The target is a cupin type-2 domain-containing protein from Pseudomonadota: MAAAADTAPAMSIINEEEVKRDEPPPHGAIGMSTAYRISDAAPAPRSMEFRKRILHPGAEIGLHPIAHDEVYYVLSGTGSVTSDGKTAPLKAGMAAYLYKGAVVGIKQTGAEALSIIVSYPNAAH

The starting design is an 87-residue minibinder: GDEDEDPEENAMLERLPLFQEILRIAKELIREYLGDGLSPEELRRIMKMMRYIIRFALKKFDTEEEKIAAARRYMRKILAGYRAARQ

Backbone model:
């Protein structure tokens, strides 16, 4: 409808604690994690996803292909990110920018949990 | 990424004949890249990843040829990584 297309939706304010869930990480259920699907609480349609995940010691988001660019940004802890077989360490304040078509993953390293933001474009969710 | 999975959709995709065809390709590639000496646990982990790749290809590509080619490409990338890590 033309009126809906002419105005932006009202802003959404989301507290991550309201969407917190403990669950195995995606792409292989390797270890345990705490998921915060923050952007899920924003009404559809939305053009991007913004999520937080804490990978507990030993946990990984397993290797998988991606259909869109995406970013892993480290809030705390350390990890090892892989893209198409190339691996790099990450620590707080660092980000990995990952490109559509790559096979990617990230694993927690060190003694402390790895807390990351995961963000990627989304056409209609 | 961090996308959610739908168990009912996954089950439906895994029943498709094309899924089973590409699964046979996955098993051949596993043998080619990693041989026959995987532990049951290693094989289970790798098979979960292969199944995910097949579902991904079935959802993200249009033609049967494109789906098979994409799945093969991603499987090789992942298996090459596993081969390197095991050595």
């Amino acid at each position: 409808m033309a009126a809906a297309a002419d105005t932006a939706p009202a802003m959404s304010i989301i507290n991550e604690e309201e969407v917190k869930r403990d669950e195995p990480p995606p792409h292989g259920a390797i270890g345990m994690s705490t998921a915060y699907r923050i952007s899920d609480a924003a009404p559809a349609p939305r053009s991007m996803e913004f999520r937080k995940r804490i990978l507990h010691p030993g946990a990984e988001i397993g290797l998988h292909p991606i259909a869109h660019d995406e970013v892993y940004y480290v809030l705390s802890g350390t990890g090892s990110v892989t893209s198409d077989g190339k691996t790099a360490p990450l620590k707080a304040g660092m980000a990995a920018y990952l490109y559509k078509g790559a096979v990617v993953g990230i694993k927690q390293t060190g003694a402390e949990a790895l807390s990351i933001i995961v963000s990627y474009p989304n056409a209609a969710h | 990424g961090d996308e959610d999975e739908d168990p009912e959709e996954n089950a439906m995709l895994e029943r498709l004949p094309l899924f089973q065809e590409i699964l046979r390709i996955a098993k051949e590639l596993i043998r080619e890249y990693l041989g026959d000496g995987l532990s049951p646990e290693e094989l289970r982990r790798i098979m979960k990843m292969m199944r995910y790749i097949i579902r991904f290809a079935l959802k993200k590509f249009d033609t049967e040829e494109e789906k098979i080619a994409a799945a093969r490409r991603y499987m090789r990338k992942i298996l090459a990584g596993y081969r390197a890590a095991r050595q």

The site has two parts. In one, the binder's N-terminal loop meets polar residues: the backbone of Gly1 hydrogen-bonds to the target's His27, His64 and Glu70, while Asp2, Glu3 and Asp4 reach the target's Arg37, Arg51, Arg53, His68 and Tyr120. In the other, binder helices 3 and 4 cover a largely nonpolar surface around the target's Leu63, Pro65 and Val103.

Every structure here, and every gain, loss or tie, is computed rather than measured. Each round is compared with the reference, the best design up to that point.

In round 1, introducing Phe56Val into the binder lowers its predicted affinity. Phe56, on helix 3, lies against the target's Pro65, Ile66 and Ala67, and with valine the complex cannot be modelled reliably. The starting design may depend on the ring's reach, though that need not hold in other sequence backgrounds.

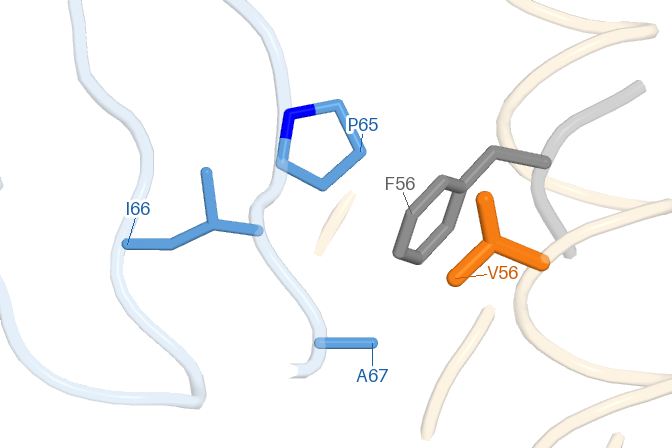
Phe56Val beside target Pro65, Ile66 and Ala67, with the old side chain in gray, the new one in orange and target residues in blue. In every panel, a dashed line is a polar contact in that particular model; the description keeps to bonds found in a majority of the models.

With Glu3Phe in round 2, the modelled association seems to deteriorate. Glu3, in the N-terminal loop, hydrogen-bonds to the target's His68 and rests against its Tyr120. The variant has no dependable placement, perhaps because a bulky ring cannot replace a hydrogen-bonding carboxylate in these polar surroundings.

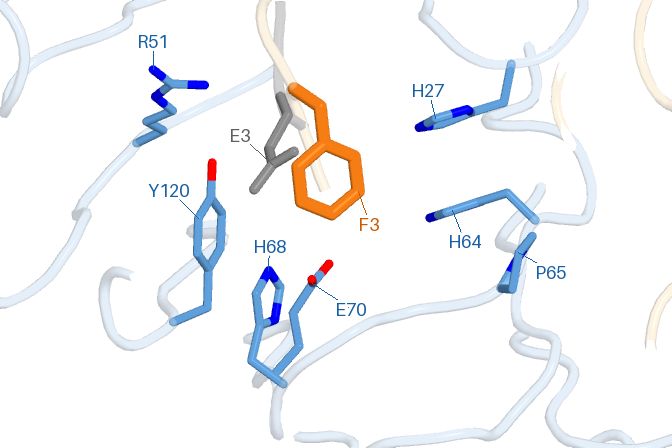
Glu3Phe among target residues including His68, Glu70 and Tyr120.

The Lys48Val variant of round 3 is predicted to bind better and becomes the reference. Lys48, on helix 3, only grazes the target's Gly28, and valine makes no lasting contact, so the contacts do not explain the gain.

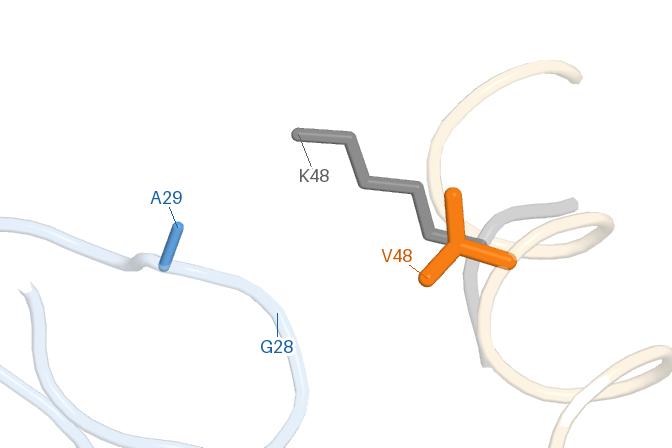
Lys48Val near target Gly28 and Ala29.

Introducing Tyr52Met in round 4 sharply decreases predicted affinity. Tyr52, on helix 3, lies across the target's His27, His64 and Pro65. Methionine keeps the latter two but loses His27, and binder Ile78 also parts from target Leu63. A flat, rigid ring probably spans this surface in a way that a flexible chain cannot.

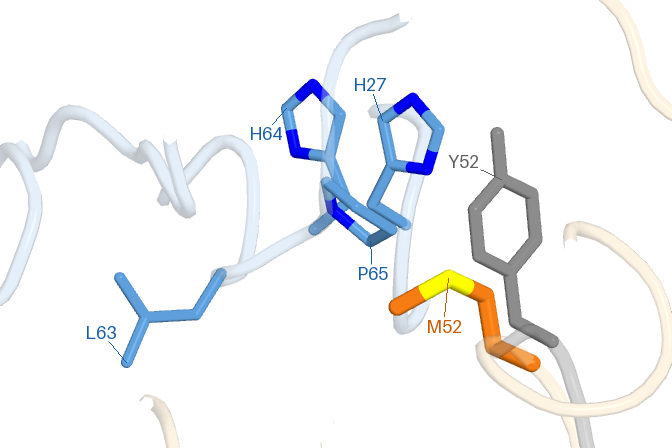
Tyr52Met with target His27, Leu63, His64 and Pro65.

With Ile53Thr in round 5, the computed association seems to improve, and the mutation is carried forward. Both side chains touch the target's Pro65 from helix 3. Elsewhere, binder Val48 and Met49 gain contact with target Gly28 and Gly62 respectively, while binder Asp2 loses its salt bridge to target Arg51 and its contact with Val118. The smaller threonine may let the helix settle differently.

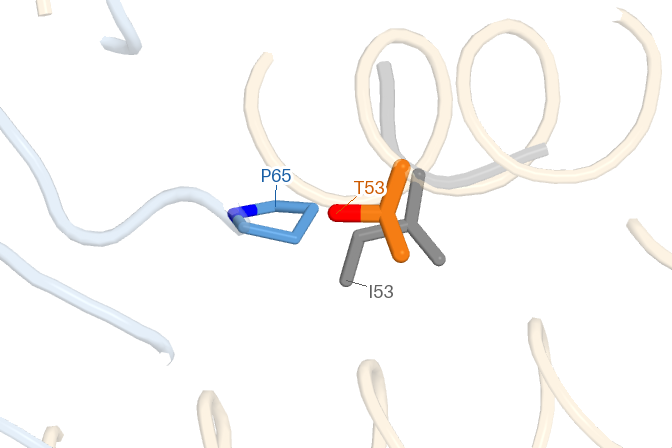
Ile53Thr beside target Pro65.

The Ile78Trp variant of round 6 is predicted to bind far worse. Ile78, on helix 4, sits against the target's Leu63 and Val103. Tryptophan keeps both and adds a hydrogen bond to the Leu63 backbone, and binder Asp2 and Met49 gain contacts too. However, binder Asp4 loses its salt bridges to target Arg37 and Arg51, and binder Arg45 leaves target Ile30. The large indole seems to fit only by shifting the wider interface.

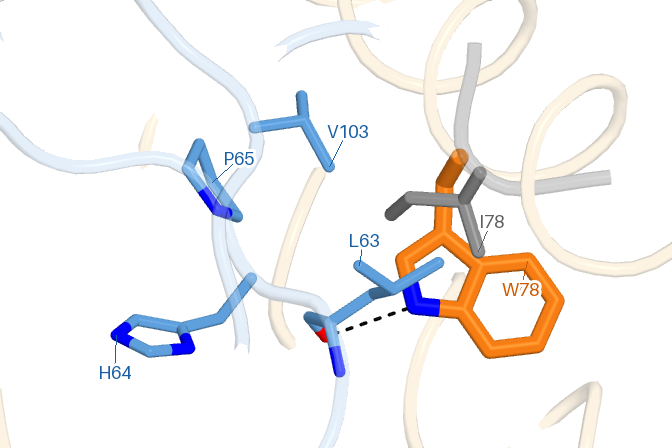
Ile78Trp with target Leu63, His64, Pro65 and Val103.

Introducing Lys77Arg in round 7 leaves predicted affinity essentially unchanged, so lysine stays. From helix 4, either residue forms a salt bridge with the target's Asp84 and touches its Val103, which probably explains the tie. Arginine's hydrogen bond to the backbone of target Gly101 brings no evident advantage.

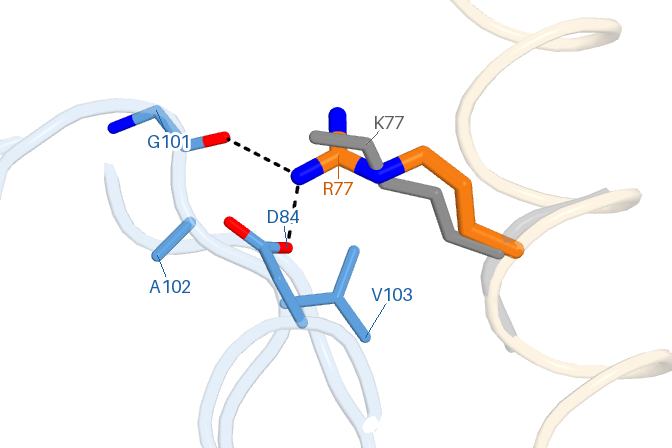
Lys77Arg near target Asp84, Gly101 and Val103.

With Glu3Asp in round 8, the modelled association seems to hold, and the reference keeps Glu3. The shorter acid still hydrogen-bonds to the target's His68 and touches its Tyr120. It lies near the like charge of target Glu70, and binder Ile78 loses contact with target Val103, but there is no apparent net cost.

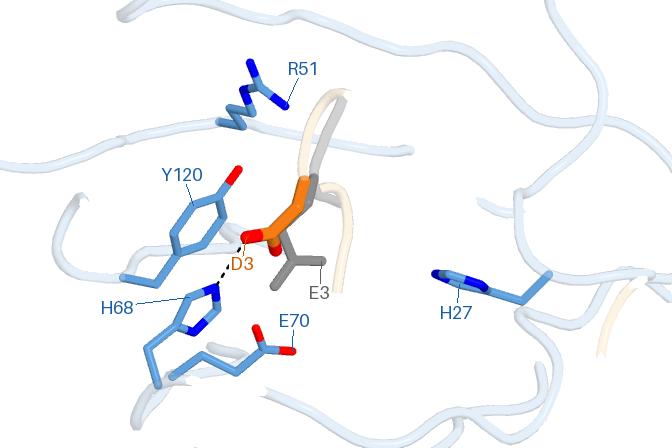
Glu3Asp with target His68, Glu70 and Tyr120.

The Ile78Lys variant of round 9 is expected to bind far worse, and no trustworthy bound arrangement emerges. Lysine brings a charge to where isoleucine meets the target's nonpolar Leu63 and Val103. Together with the tryptophan result, this suggests that the position needs both hydrophobicity and moderate size.

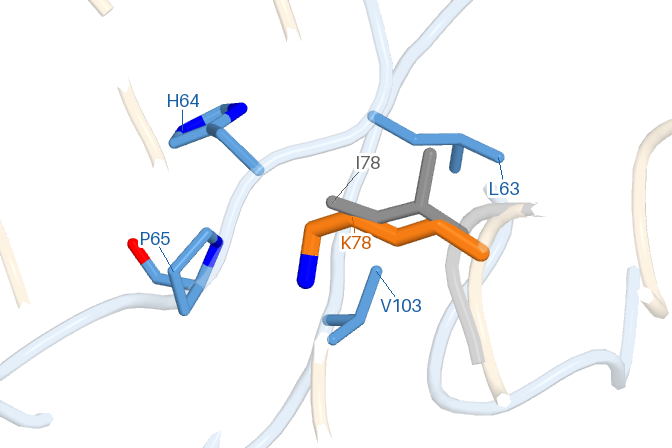
Ile78Lys laid onto the earlier design's pose, near target Leu63 and Val103.

Introducing Asp4Pro in round 10 decreases predicted affinity. Asp4 forms salt bridges with the target's Arg37 and Arg51, despite lying close to its Asp40, whereas proline merely brushes Arg51. The cost may come from losing all polar side-chain bonding here, from constraining the loop's backbone, or both.

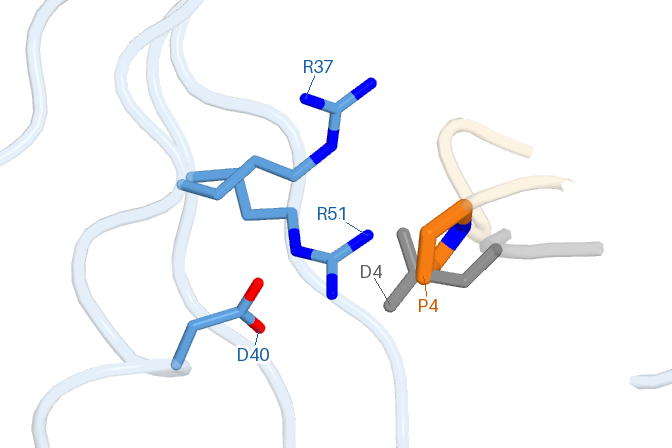
Asp4Pro near target Arg37, Asp40 and Arg51.

With Gly1His+Phe56Tyr in round 11, the computed association seems to weaken. His1 keeps the backbone hydrogen bonds to target His64 and Glu70 but loses the one to His27. Binder Asp2 also loses its backbone bond to target Arg51, and binder Glu3 lets go of target His68 and Tyr120. Tyr56 retains phenylalanine's contacts and adds a hydrogen bond to the backbone of target Ile66. The pattern suggests crowding at the N-terminus, but neither mutation is tested alone.

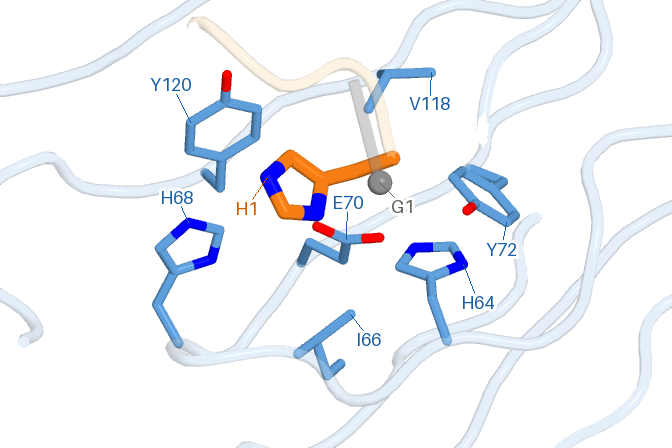
Gly1His among target residues including His64, His68, Glu70 and Tyr120.

The Val48Ile variant of round 12 is predicted to bind about as well, and valine remains. Both branched side chains rest on the target's Gly28, and the extra carbon finds no new partner.

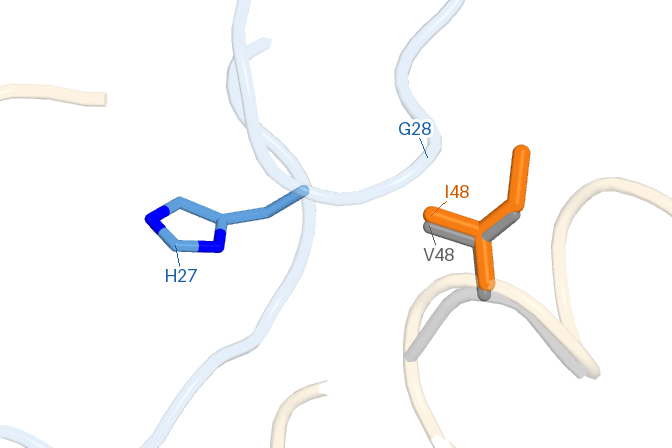
Val48Ile beside target His27 and Gly28.

Introducing Gly81Thr in round 13 increases predicted affinity, giving a new reference. Gly81, on helix 4, scarcely reaches the target's Leu63, while threonine sits against it. Covering more of that leucine is a plausible source of the gain, and replacing a flexible glycine may also steady the helix.

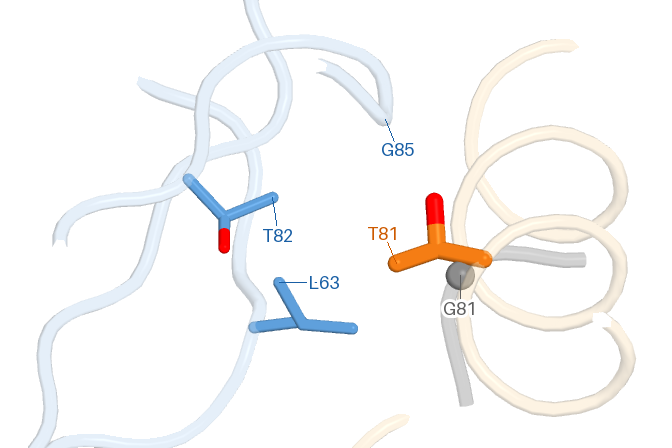
Gly81Thr with target Leu63, Thr82 and Gly85.

With Tyr52Ser in round 14, the modelled association seems to deteriorate. Serine gives up the ring's contacts with target His64 and Pro65 and only skims His27. As with methionine, the likely problem is incomplete coverage of the surface that tyrosine spans.

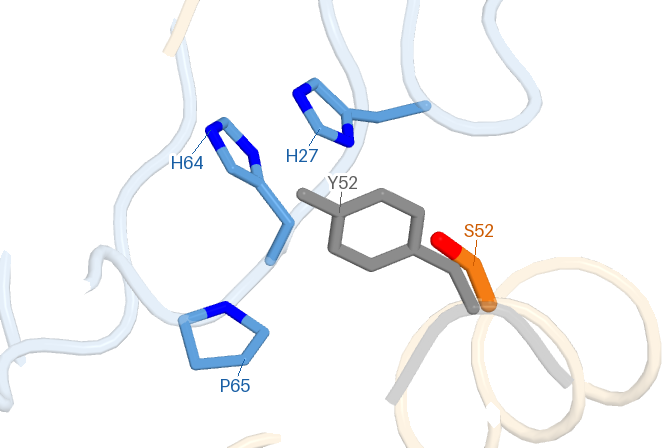
Tyr52Ser near target His27, His64 and Pro65.

The Glu3Asp+Asp4Asn variant of round 15 is predicted to bind about as well and is not carried forward. Asp3 hydrogen-bonds to the target's Tyr120 in place of its His68. Asn4 trades the salt bridges for hydrogen bonds to target Arg37 and Asp40. Those bonds, along with relief of the repulsion from Asp40, may make up for the missing charge.

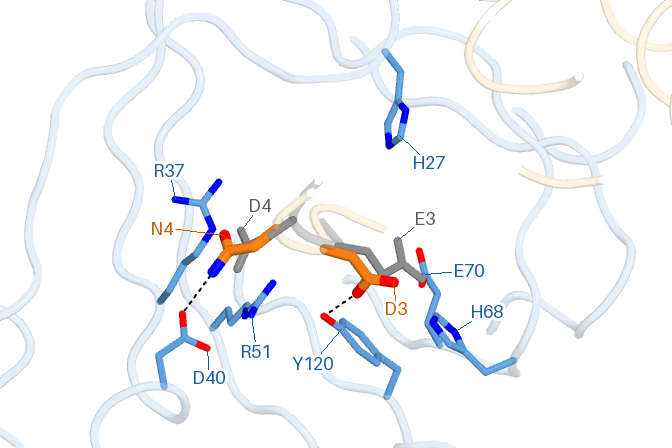
Glu3Asp+Asp4Asn with target Arg37, Asp40, Arg51, His68 and Tyr120.

Introducing Phe56Val into the current reference in round 16 leaves predicted affinity about the same, and the reference stands. Valine touches the target's Pro65 but not its Ile66 or Ala67, while binder Asp2 gains a backbone hydrogen bond to target Tyr120. The contrast with round 1 suggests that the mutations adopted since then make the ring dispensable.

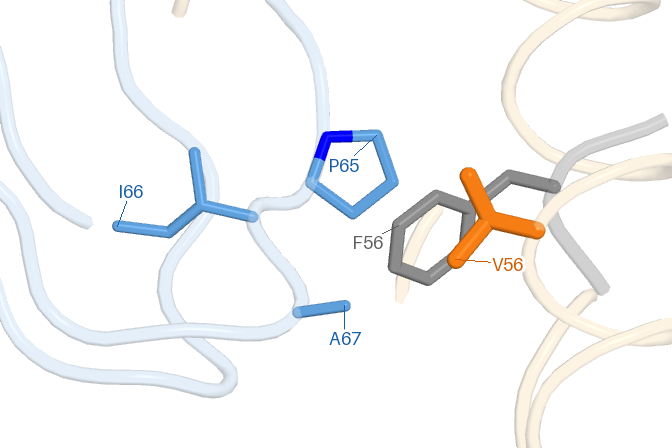
Phe56Val near target Pro65, Ile66 and Ala67.

With Phe56Val+Tyr82Leu in round 17, the computed association seems to improve, and both mutations enter the reference. Val56 again touches only target Pro65. On helix 4, Tyr82 has no persistent contact, whereas Leu82 reaches target Leu63, which binder Met49 no longer touches. Since Phe56Val alone is neutral on the same reference, the gain points to Leu82 and its hydrophobic contact, at least alongside Val56.

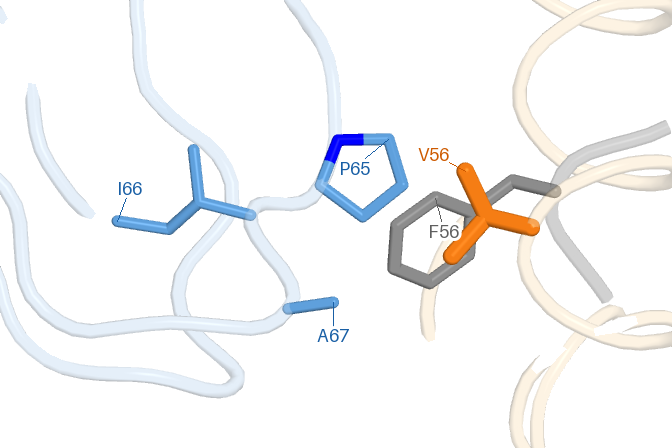
Phe56Val, one mutation of the pair, with target Pro65, Ile66 and Ala67.

The Arg45Asn+Tyr74Met variant of round 18 is predicted to bind worse. Arg45, on helix 3, lies along the target's Gly28 and Ile30, while asparagine hardly reaches Gly28. Tyr74, on helix 4, covers target Pro65, Gly101 and Val103, of which methionine keeps only Pro65. Both mutations shed contacts, so the loss cannot be assigned to either.

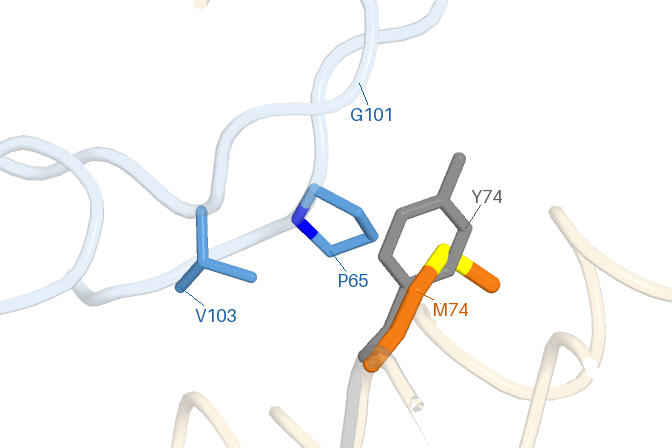
Tyr74Met beside target Pro65, Gly101 and Val103.

Introducing Tyr74Trp in round 19 leaves predicted affinity roughly unchanged, so tyrosine stays. Tryptophan still covers the target's Pro65 and Val103, and it hydrogen-bonds to the backbone of target Gly101. Either aromatic side chain appears to suit this spot.

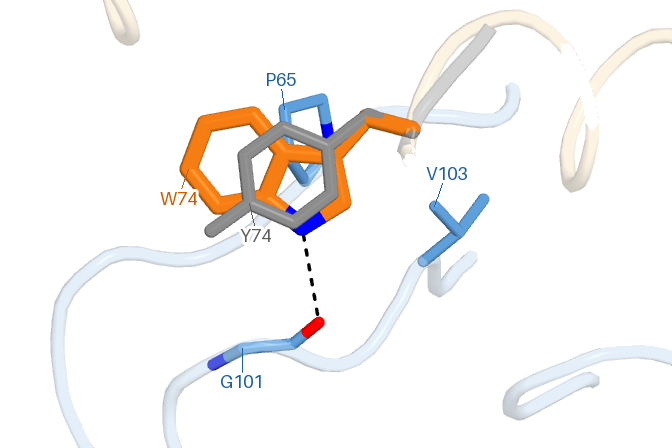
Tyr74Trp beside target Pro65, Gly101 and Val103.

The best design overall is the reference from round 17, carrying Lys48Val+Ile53Thr+Phe56Val+Gly81Thr+Tyr82Leu. It is predicted to bind far better than the start, and its interface is modelled with confidence. Its sequence is: GDEDEDPEENAMLERLPLFQEILRIAKELIREYLGDGLSPEELRRIMVMMRYTIRVALKKFDTEEEKIAAARRYMRKILATLRAARQ

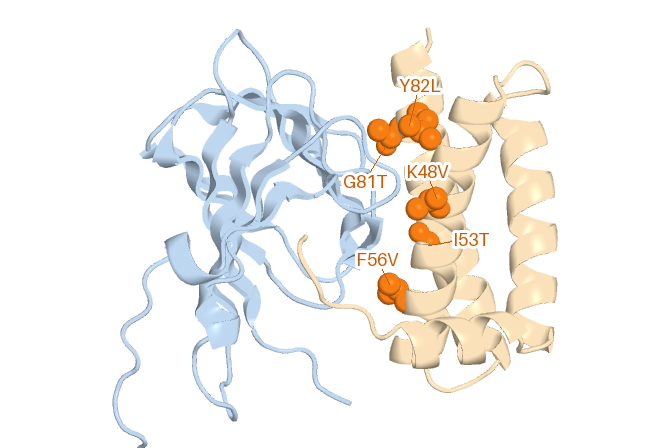
The whole final complex, with the target in pale blue, the binder in pale orange and side chains that differ from the start as orange spheres.

In the polar part of the site, the predictions favor a slim, acidic N-terminal loop. Binder Gly1 offers its backbone to target His27, His64 and Glu70, and binder Asp2 engages target Arg51 and Arg53, although Asp2 itself is never varied. Binder position 3 accepts either acid, and position 4 takes aspartate or, at least alongside Asp3, asparagine. Phenylalanine at 3 and proline at 4 are disfavored, and histidine at 1 is suspect.

On the helices, the predictions favor tyrosine at binder position 52, across target His27, His64 and Pro65, and they accept tyrosine or tryptophan at 74 and lysine or arginine at 77, opposite target Asp84. Target Leu63 is best surrounded by side chains of moderate size, here the binder's Ile78, Thr81 and Leu82. Valine or isoleucine suits binder position 48 and threonine suits 53, while valine at 56 is tolerated only in the improved background. The changes most worth avoiding, given their large predicted losses, are methionine in place of the binder's Tyr52 and a bulky or charged residue in place of its Ile78.